Researcher: The target is an isochorismatase-like domain-containing protein from an Erysipelotrichaceae bacterium, and the starting design is a 92-residue minibinder.

Target sequence: MTQKNEVLIVIDMLKGFLDKGPLADPSIRQIIPENVKLIKSFLSEDKPVLSFQDAHDADALEFENYPSHCLKGSVESELVDELKVFEDQMIKIEKNTTNGFFAPDFQRFLTQSPNLSKITVTGCCTDICVMNFAITMKTYCQTIQKPITIVVVEKAVDTFGLPGHDKLTTHQSALGMMRGAGILIQ

Starting design: SKTKKMFKTLAKFLEKSEELRELVEDAFDIEDLKENKPALNGEPEAKEVDGKYVLQFESDDMLLTFIIDGDTVKATKYSDDGIKELTVKVKN

A model of the two together, with the target as the first chain:
Amino acid sequence: MTQKNEVLIVIDMLKGFLDKGPLADPSIRQIIPENVKLIKSFLSEDKPVLSFQDAHDADALEFENYPSHCLKGSVESELVDELKVFEDQMIKIEKNTTNGFFAPDFQRFLTQSPNLSKITVTGCCTDICVMNFAITMKTYCQTIQKPITIVVVEKAVDTFGLPGHDKLTTHQSALGMMRGAGILIQ
Amino acid sequence: SKTKKMFKTLAKFLEKSEELRELVEDAFDIEDLKENKPALNGEPEAKEVDGKYVLQFESDDMLLTFIIDGDTVKATKYSDDGIKELTVKVKN
């Protein structure tokens, strides 16, 4: 039985967020090289890599806040091609919300990984799916008294830019909030 | 092997397209591709994905991705200068 001490979690590196769709911002593609480096590094050391992927039901409650996007089985829910080359070596975790912590398959992974000591997080968006997962996971670990190190890789996370949602300021603010919560920003 | 076939296919595009060679510059040598020894910073990825060849070449400061679909290649260069993308169609 392979001992799972570390895991890489790649969040929402999907065509619907990076290429085309109502929520796509192609400027996020700039984090692809660092995500590729990290995926290759973890795979070469036989460490698990999870891919959190939005895969929404048509009636998802999240659509009260967001346009319909990344429907289960759609092109928008597929990994960008640069990461899809690793697809059969990653563990796909579908999620119907902005927080992959609650995905049933992630909860199953946690149960099967009693020796987990470090979680490295990459992907998008820094202030939403990345931050929601990282802070929830951190406070979960504190609740169960398990000292798992949570790392967010600054060069491997990004967010979108729109009027009222400045890309750089929002990204830096989210990193600061995660740092304040005890998450390592590397 | 399948990887060797993919590298040879990319080499054909590079031989026939000056624009593609200009994007790649001196990142690797076409002869190295034919010999299945392209080296930027470790082993490249080469895989058939959804009926297309996807080839990726990584260094410390650059990623080059080629998506080959029949006689068409989409090349993307990620570097400190940003993202450059080129699509070319080559008759064979």

How does it sit?

Modeller: All structures and outcomes here are computed, not measured in an assay. The binder lays a five-stranded sheet against target helices. Its Glu45, Lys47, Val49 and Val54 lie along the target's Lys84, Val85 and Phe86. Binder Gln56, Thr65 and Ile67 meet the target's acidic Asp81 and Glu82, while Glu58, Leu63, Tyr78 and Ile83 cover the target stretch from Arg29 to Lys40.

Researcher: What do the binder mutations Glu45Arg, Glu58Gly and Leu63Arg do?

Modeller: That variant is much less likely to bind, by the model, and has no reliable pose. In the parent sequence, Glu45 rests on target Phe86, Glu58 forms a salt bridge with target Lys40, and Leu63 covers target Pro33 and Val36. Trading acids for a more positive surface near that lysine may be unfavorable.

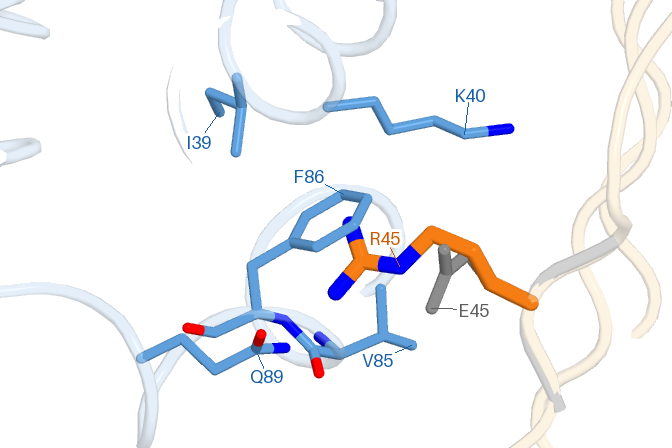
Glu45Arg is overlaid on the earlier pose near target Lys40, Val85 and Phe86, with the old side chain gray, the new one orange and target residues blue. Dashes in these pictures mark polar contacts in a single prediction; the text counts only contacts that most of the models share.

Researcher: And Glu45Phe with Lys47Trp?

Modeller: Predicted binding is far worse, and the binder cannot be placed with confidence. Lys47 in the parent lies against target Val85, hydrogen-bonds to its backbone and pairs with target Asp88. Tryptophan cannot supply that charge, though the phenylalanine may share the blame.

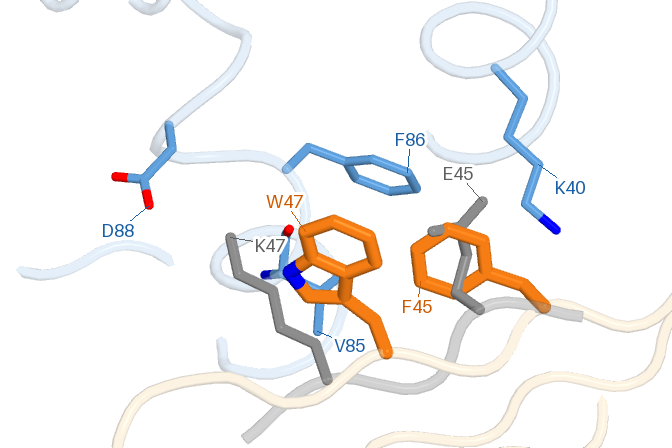
Glu45Phe and Lys47Trp are shown with target Lys40, Val85, Phe86 and Asp88.

Researcher: What about Leu40Lys and Ile83Glu?

Modeller: The variant is predicted to bind worse. Binder position 40, in a loop, makes no lasting contact either way. On strand 5, Ile83 leans on target Arg29 and Gln30, whereas glutamate forms a salt bridge with Arg29. Contacts with target Lys37, Lys40 and Val85 drop away elsewhere, and the new charge pair apparently does not compensate.

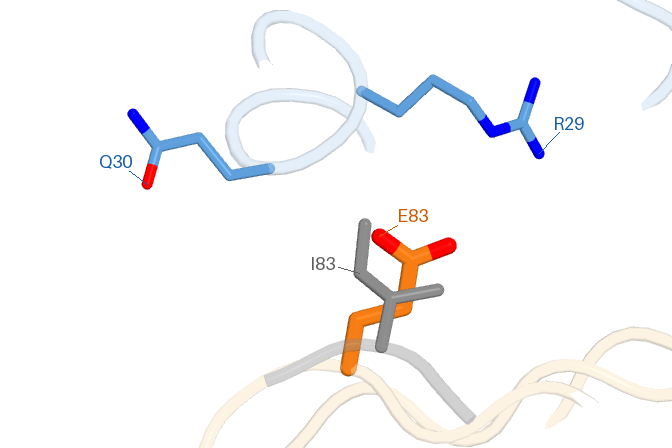
Ile83Glu is shown beside target Arg29 and Gln30.

Researcher: How do the loop mutations Glu43Tyr and Asp50Tyr fare?

Modeller: By the model, binding becomes much less likely, with no dependable pose. The parent's Glu43 hydrogen-bonds to target Lys40 through its backbone, which tyrosine could also do. Asp50 pairs with target Lys84 but sits near the like-charged target Glu78. These contacts do not readily explain so large a loss.

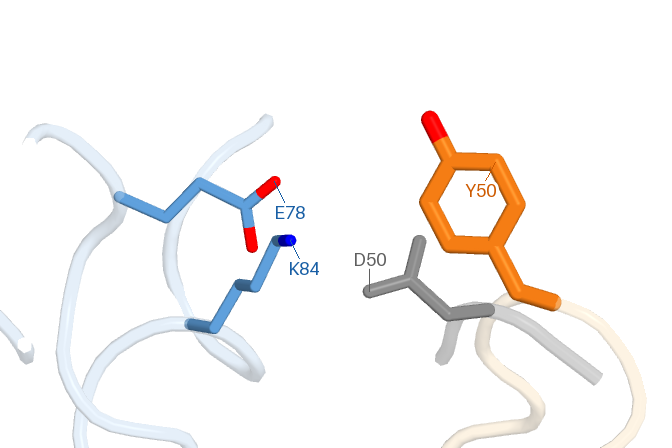
Asp50Tyr is overlaid on the earlier pose near target Glu78 and Lys84.

Researcher: Take Glu45Gly, Lys47Phe and Tyr78Arg.

Modeller: This is predicted to bind far worse, and its placement is uncertain. Besides altering strand 1, it removes Tyr78 from strand 4, where it hydrogen-bonds to target Arg29 and Glu82 and lies against Ile32 and Pro33. Arginine there could repel target Arg29. The parent is still the starting design.

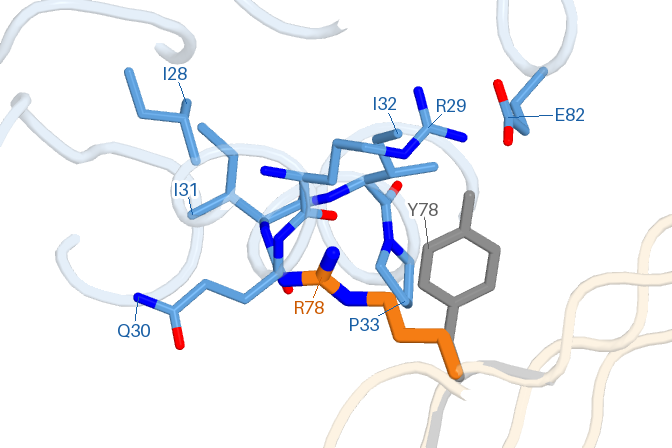
Tyr78Arg is overlaid on the earlier pose near target Arg29, Ile32, Pro33 and Glu82.

Researcher: What happens with Glu58Leu and Leu63Met?

Modeller: The pair is predicted to bind better, and both join the parent sequence. On strand 2, Leu58 keeps contact with target Lys37 but gives up the salt bridge to Lys40, which binder Glu45 now pairs with. On strand 3, Met63 covers target Pro33 and Val36 as leucine does. Leucine may suit the hydrocarbon stem of Lys37, and flexible methionine may fit more closely, but their contributions cannot be separated.

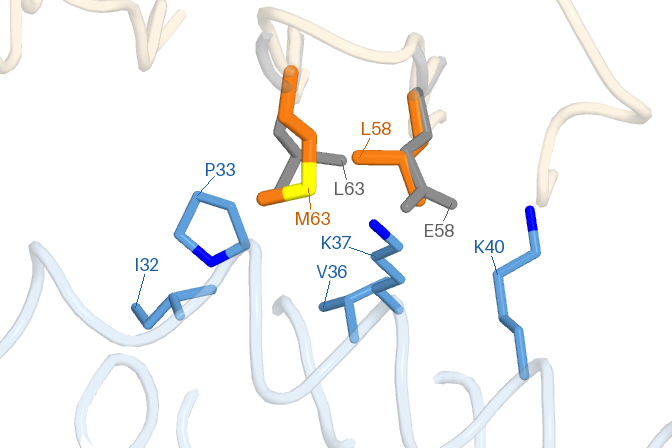
Leu63Met and Glu58Leu are shown with target Pro33, Val36, Lys37 and Lys40.

Researcher: And Thr65Asn, Ile67Tyr and Ile83Asn?

Modeller: They make binding less likely, by the model. Tyr67 retains contact with target Asp81 and adds a hydrogen bond to the Glu82 backbone. But Asn65 only grazes target Glu82, and Asn83 scarcely reaches target Arg29 and Gln30, where the old side chains rest. Binder Asp50 also loses its salt bridge. Thinner packing may outweigh the gains.

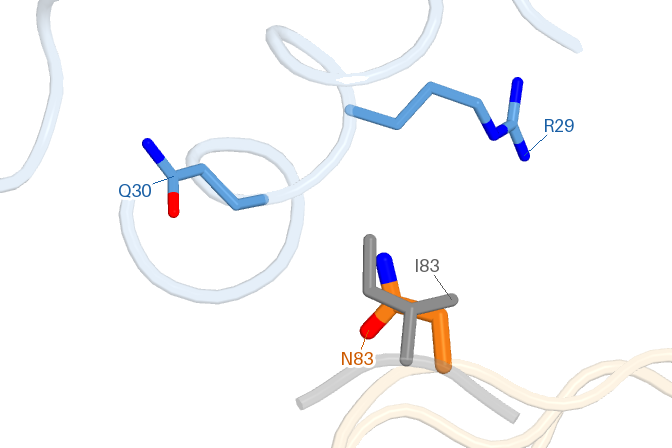
Ile83Asn is shown beside target Arg29 and Gln30.

Researcher: What if Glu45Phe and Lys47Trp come with Gln56Leu?

Modeller: Predicted binding is far worse than for the parent. The aromatics still touch target Phe86 and Val85, but the salt bridges to target Lys40 and Asp88 disappear, as does the hydrogen bond to Val85. Leu56 trades a hydrogen bond to the target's Glu82 backbone for wider packing against Val36, Glu82 and Phe86. Since the aromatic pair also fares badly without Leu56, it is the likelier cause.

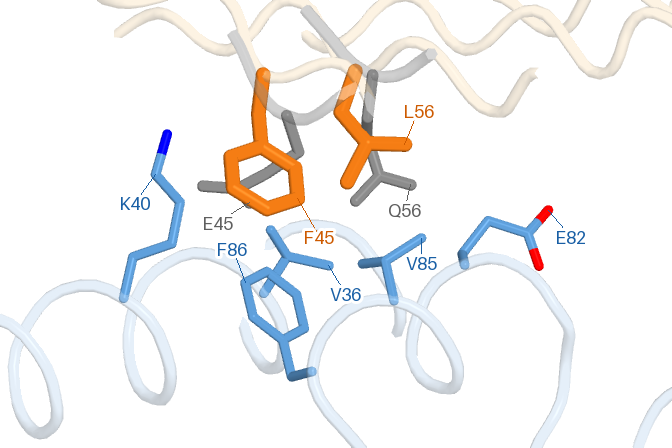
Gln56Leu and Glu45Phe are shown with target Val36, Lys40, Glu82 and Phe86.

Researcher: How about Leu58Arg, Tyr78Phe and Glu85Asn?

Modeller: The model finds that variant much less likely to bind and gives it no trustworthy pose. Arginine brings positive charge to where Leu58 meets target Lys37, and phenylalanine lacks the hydroxyl that lets Tyr78 hydrogen-bond. Either could matter, while binder Glu85 only brushes target Arg29.

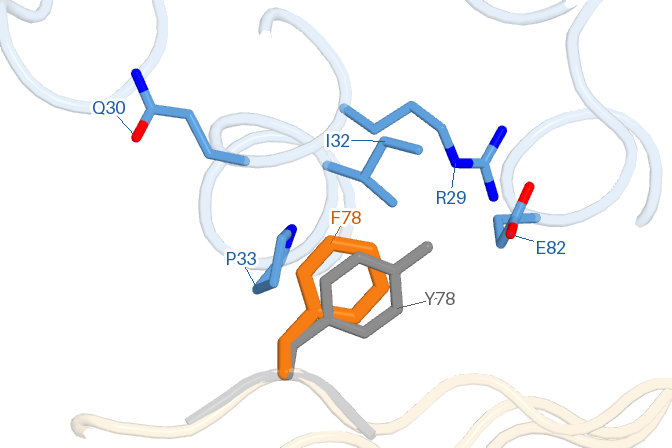
Tyr78Phe is overlaid on the earlier pose near target Arg29, Ile32, Pro33 and Glu82.

Researcher: And Glu45Trp with Glu85Gln?

Modeller: It is predicted to bind far worse, without a convincing pose. Given how little binder Glu85 touches, suspicion falls on position 45, where a bulky neutral ring replaces the acid paired with target Lys40.

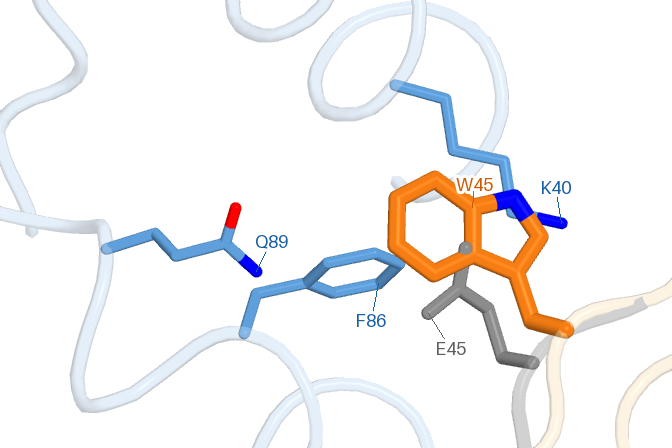
Glu45Trp is shown with target Lys40, Phe86 and Gln89.

Researcher: What do Gln56Trp, Met63Glu and Tyr78Val give?

Modeller: A variant much less likely to bind, by the model, with its position unresolved. Tryptophan may crowd the spot where Gln56 meets target Glu82, glutamate puts charge where Met63 covers the nonpolar target Pro33 and Val36, and valine lacks the reach and hydroxyl of Tyr78.

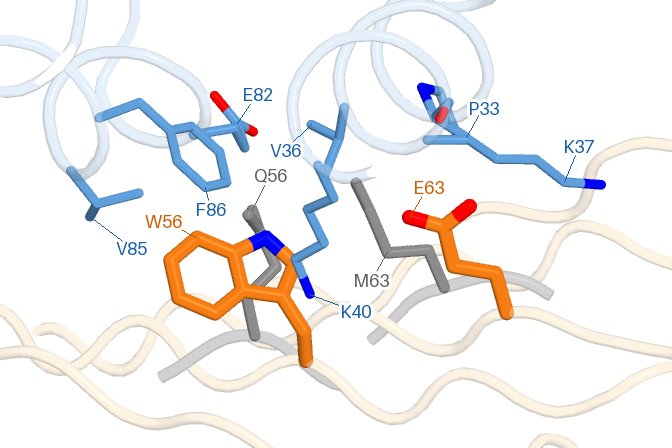
Gln56Trp and Met63Glu are shown with target Pro33, Val36, Glu82 and Phe86.

Researcher: Consider Glu45Asp, Val54Phe and Thr65Phe.

Modeller: Together they are predicted to bind better, and all three enter the parent sequence. Asp45 keeps the salt bridge to target Lys40 and touches Val85 as well as Phe86. On strand 2, Val54 reaches only target Val85, but Phe54 also covers Asp81 and Lys84. On strand 3, Phe65 extends from target Glu82 to Asp81. Broader packing with the charge preserved plausibly explains the gain, even though binder Asp50 leaves target Lys84 and Glu78.

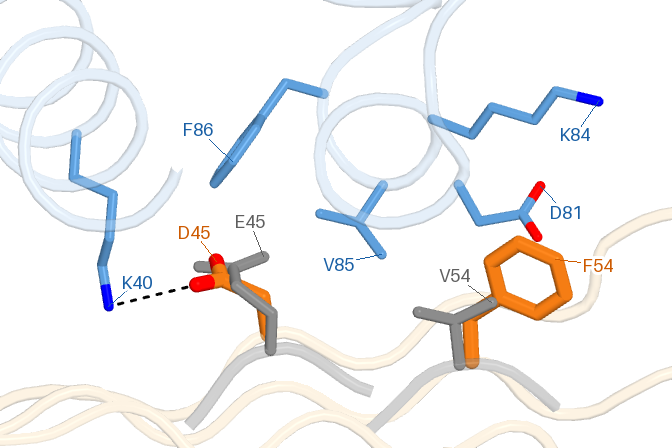
Glu45Asp and Val54Phe are shown with target Lys40, Asp81, Lys84, Val85 and Phe86.

Researcher: What about Lys47Leu, Phe65Leu and Tyr78Glu?

Modeller: Predicted binding is far worse, and no firm pose emerges. Leu47 cannot pair with target Asp88, Leu65 offers less surface than the ring lying on target Asp81 and Glu82, and an acid replacing Tyr78 could repel Glu82. No single mutation can be blamed.

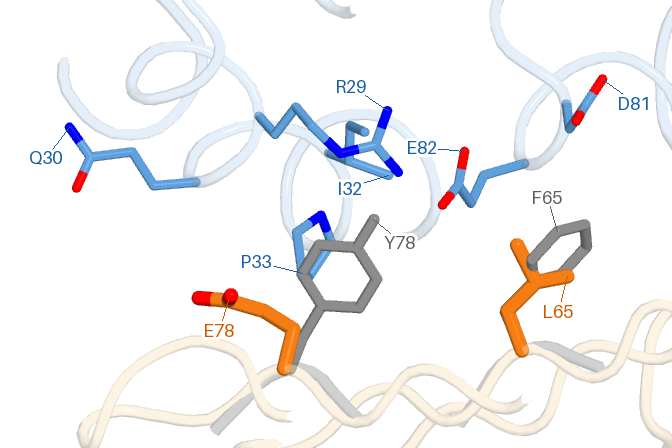
Tyr78Glu and Phe65Leu are overlaid on the earlier pose near target Arg29, Asp81 and Glu82.

Researcher: And Gln56Leu with Ile67Lys?

Modeller: This variant is more likely to bind, by the model, and becomes the parent sequence. Leu56 gives up glutamine's hydrogen bond but lies against target Val36 and Glu82. On strand 3, Lys67 keeps isoleucine's contact with target Asp81 and adds a salt bridge, which may drive the gain. Leucine at 56 is evidently tolerated here, supporting the suspicion about its earlier aromatic companions.

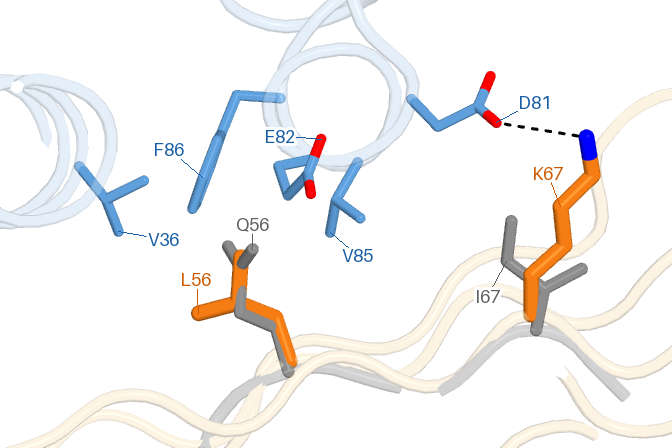
Gln56Leu and Ile67Lys are shown with target Val36, Asp81 and Glu82.

Researcher: What do Phe65Glu and Ile83Thr do?

Modeller: They leave the binder much less likely to bind, by the model. Glu65 loses the ring's contact with target Asp81 and sets its negative charge beside Glu82, while Thr83 no longer holds contact with target Arg29. The salt bridge from binder Lys47 also goes. Repulsion and lost packing probably both contribute.

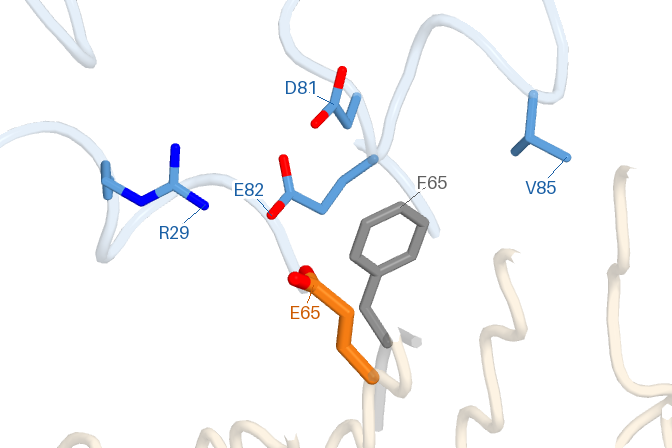
Phe65Glu is shown with target Arg29, Asp81, Glu82 and Val85.

Researcher: Which design is best overall?

Modeller: The one carrying Glu45Asp, Val54Phe, Gln56Leu, Glu58Leu, Leu63Met, Thr65Phe and Ile67Lys. It is predicted to bind far better than the start, with a confidently modelled interface.

Final design: SKTKKMFKTLAKFLEKSEELRELVEDAFDIEDLKENKPALNGEPDAKEVDGKYFLLFLSDDMMLFFKIDGDTVKATKYSDDGIKELTVKVKN

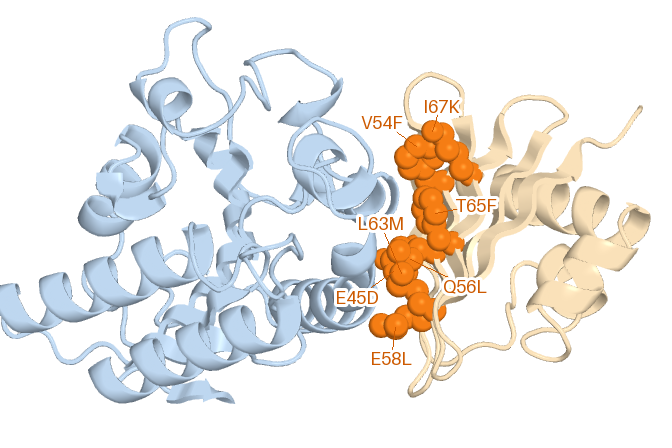
The final complex shows the target in pale blue and the binder in pale orange, with side chains that differ from the start as orange spheres.

Researcher: So what does this target want from a binder?

Modeller: The predictions favor a largely hydrophobic sheet face flanked by matched charges, though mutations come in groups, so each preference is an inference. Binder positions 54 and 65 suit phenylalanine over the target's Asp81 to Val85 stretch. Leucines at 56 and 58 and methionine at 63 cover target Pro33, Val36, Lys37 and Glu82. The favored charges are an acid at 45 for target Lys40, lysine at 47 for target Asp88, and lysine at 67 for target Asp81. Binder Tyr78 and Ile83, both beside target Arg29, are best retained, since every variant replacing either is predicted to bind worse. The model disfavors aromatics at 45 and 47, charges at 63, arginine facing target Lys37, and an acid at 65 beside target Glu82.